Target, 7,8-dihydroneopterin aldolase: MKDQIVIRGLELFTQIGVPAEERAEVQKVRVHLTLEVNRFPEVDGIEGTVDYKAVADRVREAAAEKERQLIETLAQDLAALVLGEFEVSKVRVEIEKFILPETDWVGVILERSSSKIN

Starting design, a 93-residue minibinder: GNSLSSNSLTVEDANGNEKKITAAQLIQAYYIYRSAEEEGDDEETAYEKIKEFLKRQGFSNLKITDEQLKEIVKLGKELIRRVNRADRRRRRQ

The two are predicted to dock like this:
Amino acid sequence: MKDQIVIRGLELFTQIGVPAEERAEVQKVRVHLTLEVNRFPEVDGIEGTVDYKAVADRVREAAAEKERQLIETLAQDLAALVLGEFEVSKVRVEIEKFILPETDWVGVILERSSSKIN
Amino acid sequence: GNSLSSNSLTVEDANGNEKKITAAQLIQAYYIYRSAEEEGDDEETAYEKIKEFLKRQGFSNLKITDEQLKEIVKLGKELIRRVNRADRRRRRQ
């Protein structure tokens, strides 16, 4: 079993939704990231690990950069970003959206692995 | 020209085209400022980080003063509060 870094309950502010009226207004979504790494570093220092603050900052920026219709699309973009920009072998992305009345949230969950040509 | 409103900022890019800094981008500017504060950066450094973000978003060669950057940060913080209030209202209905 590989070691994991978790970020739970990260609040993102993004323009998202299928109806144009919904997408015109910024919404809060909540994201949970599970980052699978090969092994935690042996030396106590930030240079040897995936910096979870850097991941969170980059994810917030990516959510602010453009409009999207689907939370599935946001989740796919965030997974690709994490795998492409950080030393993460697998990422699990969970997104929660607070749009339905009398509902805590609706959401999507996906996992993606760092792929190599084999 | 540049203009500020309660929910957005309209600016001109290097080509003279009007562009709008969105609510999401204003909120991100606030988070950049907060992150810079947490790292011990002074206000000038925080503002430079916000300018670099805006440049990556296509807002190059903006005539943005420190006073306007301060207002951008304040507006971003206020927008977070508005979103949180709207979210609470929907959940209670």

The starting design uses three helices. The first covers target Phe13 and Val26 and reaches a helical surface bearing Lys53, Arg60, Glu61 and Ala64. The second meets target Glu61 and Glu65, and the third lies along target Phe13, Lys28 and Phe98. All structures are modeled, and every statement about binding is a prediction drawn from them, not a measurement. Mutations always refer to the binder.

## Trial 1: I27Y and S35P

This pair is predicted to bind far worse than the starting design, and no reliable pose emerges. Ile27 originally packs against target Phe13 and Val26, while Ser35 hydrogen-bonds to target Lys53 and Asp57. Tyrosine may crowd the interface, and proline may disrupt the first helix.

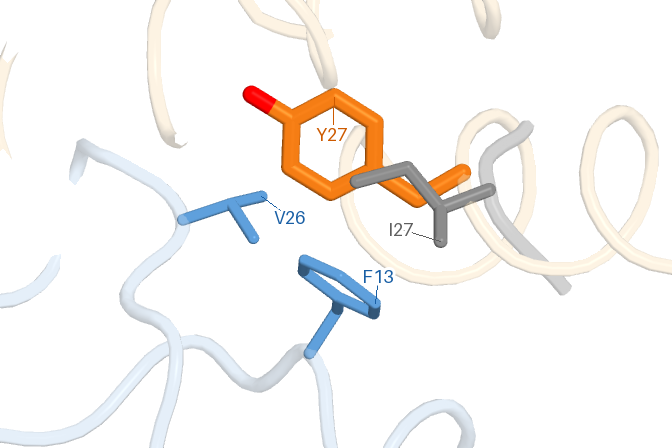
I27Y beside target Phe13 and Val26, with the old side chain gray, the new one orange and target residues blue. Here and below, any dashes link polar atoms that lie close in one sampled model; some don't hold up in repeat predictions, and the text doesn't count them.

## Trial 2: I27A and I80V

Predicted affinity increases, and this variant becomes the current lead. Both smaller side chains still touch target Phe13, although position 27 loses target Val26. The backbones of binder Ala23 and Ala24 gain hydrogen bonds to target Gln15, while Ser35 loses its bond to target Lys53. Less bulk may let the first helix settle differently.

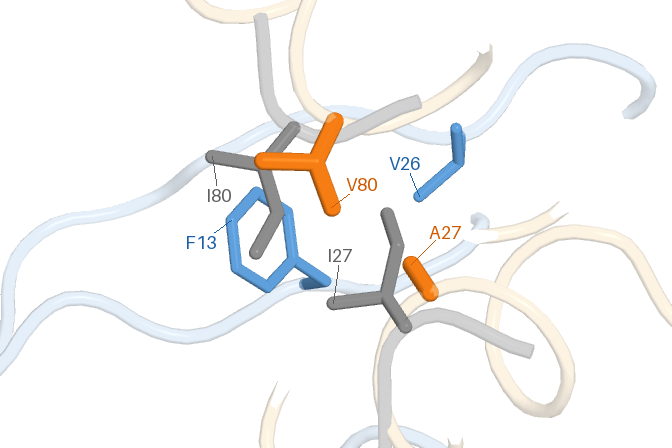
I27A and I80V beside target Phe13 and Val26.

## Trial 3: Q25E and R90K

The variant is predicted to bind much worse. Glu25 only grazes target Ala64, where glutamine packed, and Lys90, like the arginine, just brushes the target's Phe98 loop. Both backbone bonds to target Gln15 disappear, which may explain the decline.

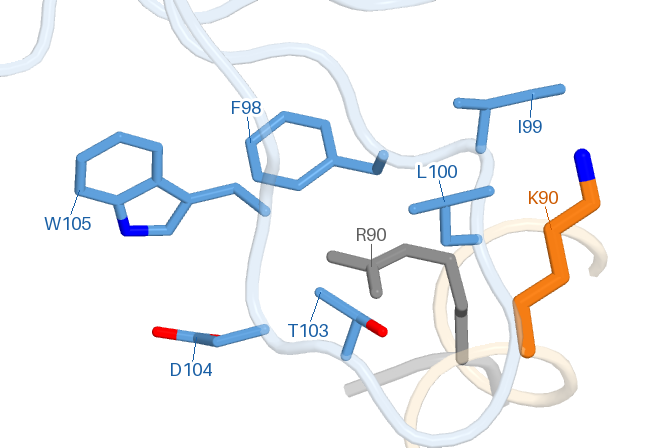
R90K near target Phe98, Ile99, Leu100, Thr103, Asp104 and Trp105.

## Trial 4: Q57K and V83E

Predicted affinity decreases. On the second helix, Lys57 forms salt bridges with target Glu61 and Glu65, but loses a backbone hydrogen bond and approaches positively charged target Arg58. Glu83 bonds to the backbone of target Lys28, yet brings charge against target Phe13 and Val26, a potentially costly burial.

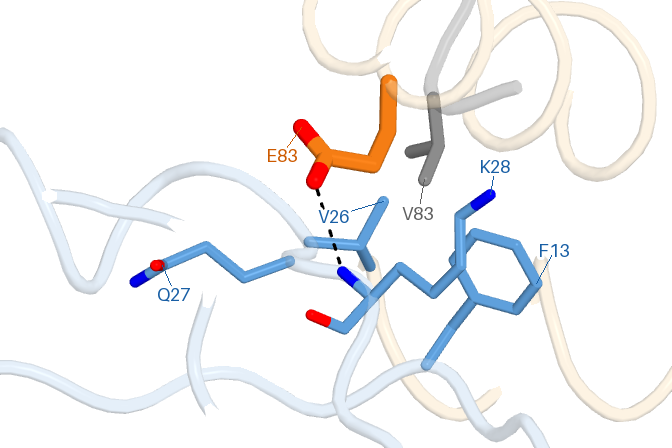
V83E among target Phe13, Val26, Gln27 and Lys28.

## Trial 5: F53H and V83A

Together these are predicted to be harmful. His53 largely gives up the phenylalanine's packing on target Glu61, and Ala83 keeps target Val26 but loses Lys28. Thinner packing at either position could be responsible.

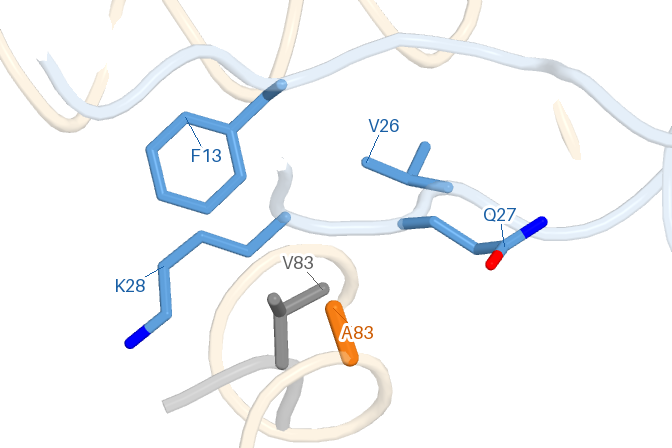
V83A beside target Phe13, Val26, Gln27 and Lys28.

## Trial 6: A23L and Q57H

Predicted affinity falls sharply. Leu23 loses the alanine's backbone bond to target Gln15 and most of its contact with target Val26, whereas His57 still engages target Glu61 and Glu65. Leucine may be too large for this end of the first helix.

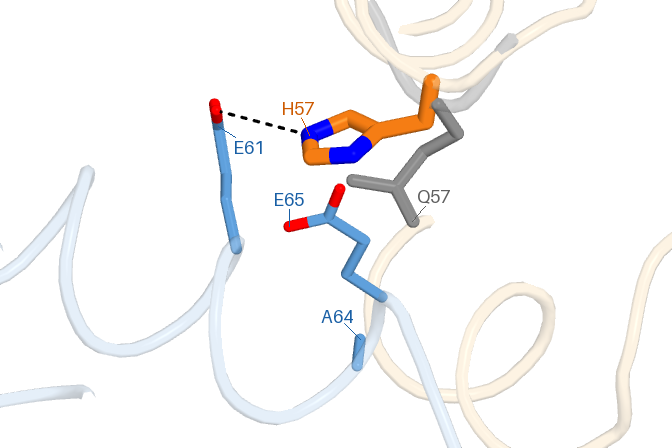
Q57H near target Glu61, Ala64 and Glu65.

## Trial 7: R56Y and N84D

The design is predicted to bind worse. Tyr56 replaces a salt bridge to target Glu61 with packing and a hydrogen bond to target Arg58. Asp84 turns a hydrogen bond with target Lys28 into a salt bridge, which apparently does not compensate.

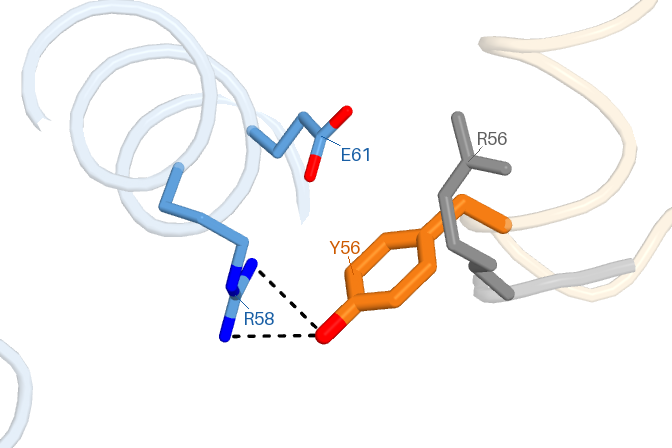
R56Y beside target Arg58 and Glu61.

## Trial 8: A27E and R56E

This combination is predicted to be very harmful, and its placement on the target is uncertain. In the current lead's pose, Glu27 would press a charge against target Phe13, and Glu56 would repel target Glu61, the arginine's former partner.

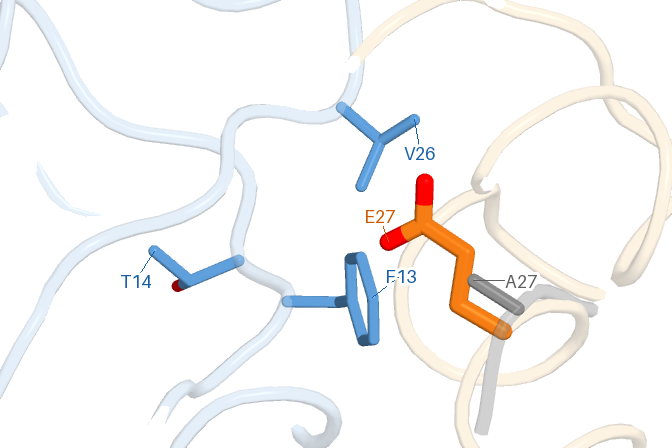
A27E near target Phe13, Thr14 and Val26, with the variant laid onto the earlier design's pose.

## Trial 9: T22S and L79I

The variant is predicted to bind better and becomes the current lead. Ser22, in the loop before the first helix, gives up the threonine's hydrogen bond to target Gln15, and binder Ala23 loses its own. Ile79 packs on target Val26 as leucine did. These contacts do not explain the gain.

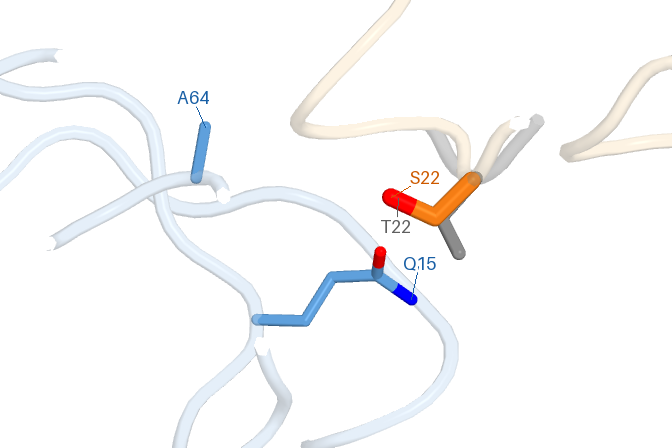
T22S near target Gln15 and Ala64.

## Trial 10: F53I and R56Y

A large decrease in affinity is predicted. Ile53 still packs on target Glu61, but Tyr56, resting against target Arg58 and Glu61, again forfeits the salt bridge. Binder Ala24 also loses target Gln15. Arg56 appears valuable, although it is never changed alone.

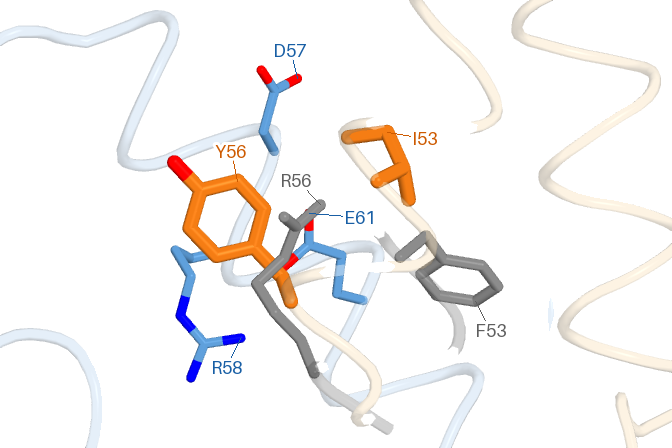
R56Y and F53I near target Asp57, Arg58 and Glu61.

## Trial 11: S22T and Q28W

These mutations are predicted to bind the target far worse. The restored Thr22 bonds to the backbone of target Ala64. Trp28 keeps the glutamine's contact with target Arg60 but loses Ala64, while binder Ala24 loses target Gln15. The bulky ring may displace the first helix.

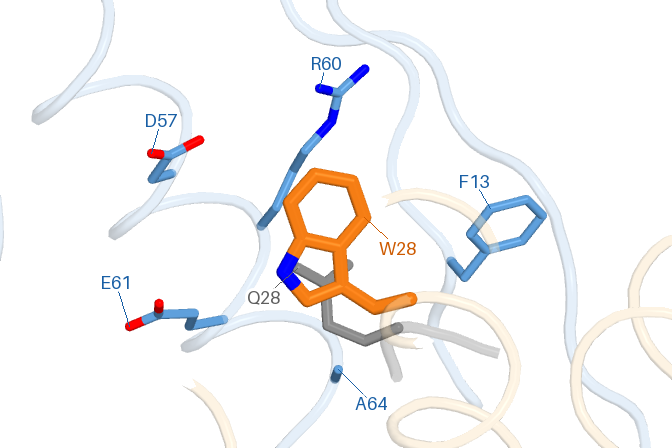
Q28W among target Phe13, Asp57, Arg60, Glu61 and Ala64.

## Trial 12: A23G and D87L

The pair is predicted to be helpful and is carried forward as the current lead. Gly23 recovers the backbone bond to target Gln15, perhaps by allowing a closer approach. Leu87 gives up a salt bridge with target Lys28 but still packs on it and adds target Phe98, a suitable nonpolar partner. Either change could supply the gain.

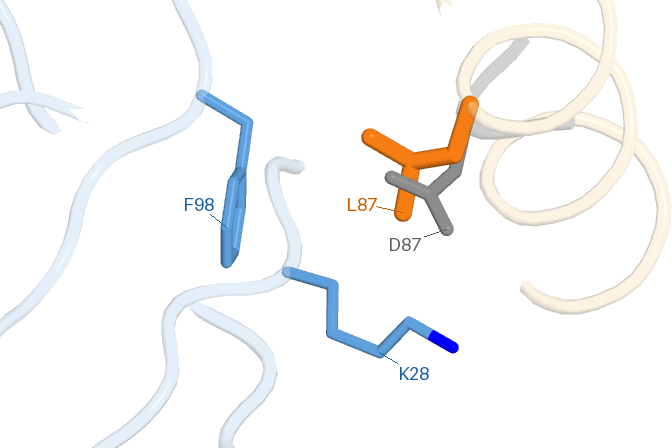
D87L beside target Lys28 and Phe98.

## Trial 13: L4Q and Q25N

Predicted affinity drops. Gln4, in a loop, loses the leucine's packing on target Glu25, and the shorter Asn25 scarcely reaches target Ala64. Binder Gln57 also loses its bond to the backbone of target Glu61, so the cause is not isolated.

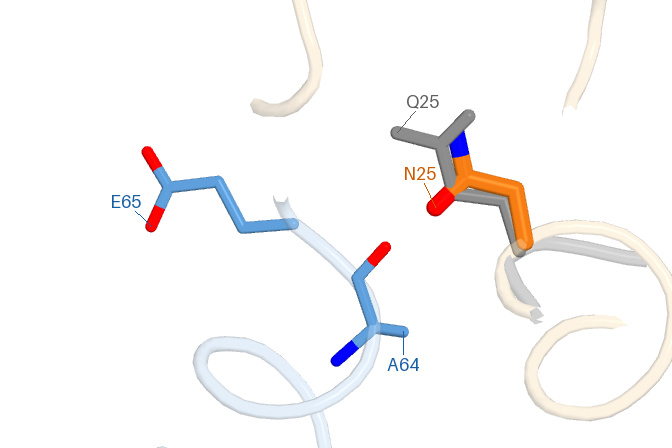
Q25N near target Ala64 and Glu65.

## Trial 14: L9M and N84D

These mutations are predicted to be harmless, and the current lead stays. Strand position 9 has no lasting target contact with either residue. Asp84 again forms a salt bridge with target Lys28, with no apparent advantage over the asparagine's hydrogen bond.

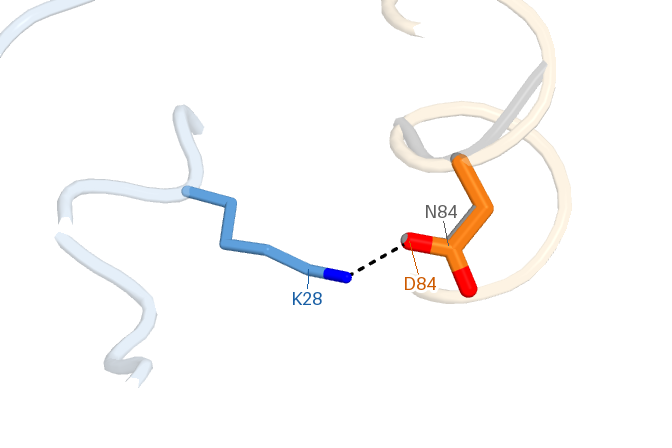
N84D beside target Lys28.

## Trial 15: L4V and N84D

Predicted affinity is essentially unchanged, so neither mutation is kept. Val4 loses contact with target Glu25, while Asp84 pairs with target Lys28. Unless the effects cancel, the Leu4 contact matters little, which points toward Q25N in trial 13.

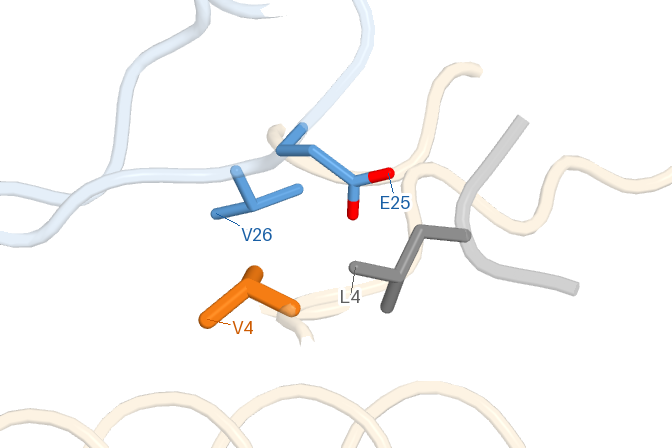
L4V near target Glu25 and Val26, with the old binder laid onto the new pose.

## Trial 16: L4V and Q28L

The variant is predicted to bind about as well as the current lead, which is retained. Val4 again leaves target Glu25. Leu28 extends packing from target Arg60 to Glu61 and Ala64, suggesting room for a medium-sized nonpolar side chain.

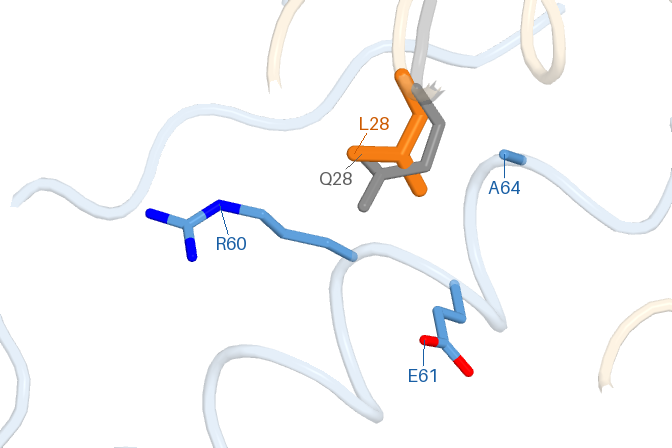
Q28L beside target Arg60, Glu61 and Ala64.

## Trial 17: R81E and R89E

Predicted affinity holds roughly steady, and the current lead stands. Neither third-helix position makes sustained target contact before or after, which probably explains why charge reversal is tolerated.

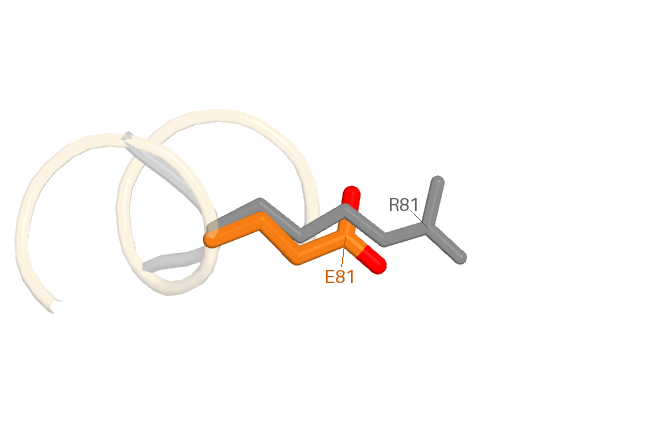
R81E, with no target residue close enough to be drawn.

## Final design

The best design is the one from trial 12, carrying T22S, A23G, I27A, L79I, I80V and D87L. It has a confidently modeled interface and is predicted to bind far better than the starting design.

Final sequence: GNSLSSNSLTVEDANGNEKKISGAQLAQAYYIYRSAEEEGDDEETAYEKIKEFLKRQGFSNLKITDEQLKEIVKLGKEIVRRVNRALRRRRRQ

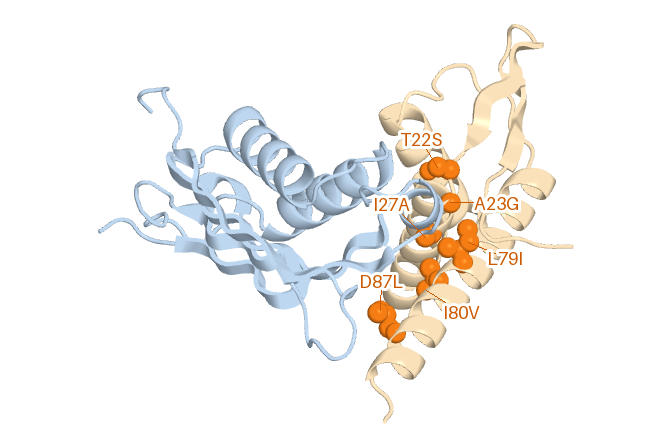
The final complex, with the target pale blue, the binder pale orange and side chains that differ from the start as orange spheres.

## What the target wants

Because mutations come in pairs, preferences at single positions are inferences. The predictions favor small residues on the first helix: binder Gly23 and Ala24 with backbone bonds to target Gln15, and Ala27 against target Phe13. Binder Gln25 packs on target Ala64, and Gln28 and Tyr31 on target Arg60.

On the second helix, they favor Phe53, positively charged Arg56 and neutral Gln57 around target Glu61. On the third, they favor aliphatic Ile79, Val80, Val83 and Leu87 across target Phe13, Val26, Lys28 and Phe98. Binder position 84 accepts asparagine or aspartate opposite target Lys28, and binder Arg90 hydrogen-bonds to the backbone of the target's Phe98 loop.

The predictions argue against bulky residues at binder positions 23 and 27, tryptophan at 28, proline at 35, glutamate at 27 or 83, and replacing Gln25 or Arg56. Overall, they favor close fit and nonpolar packing over additional salt bridges.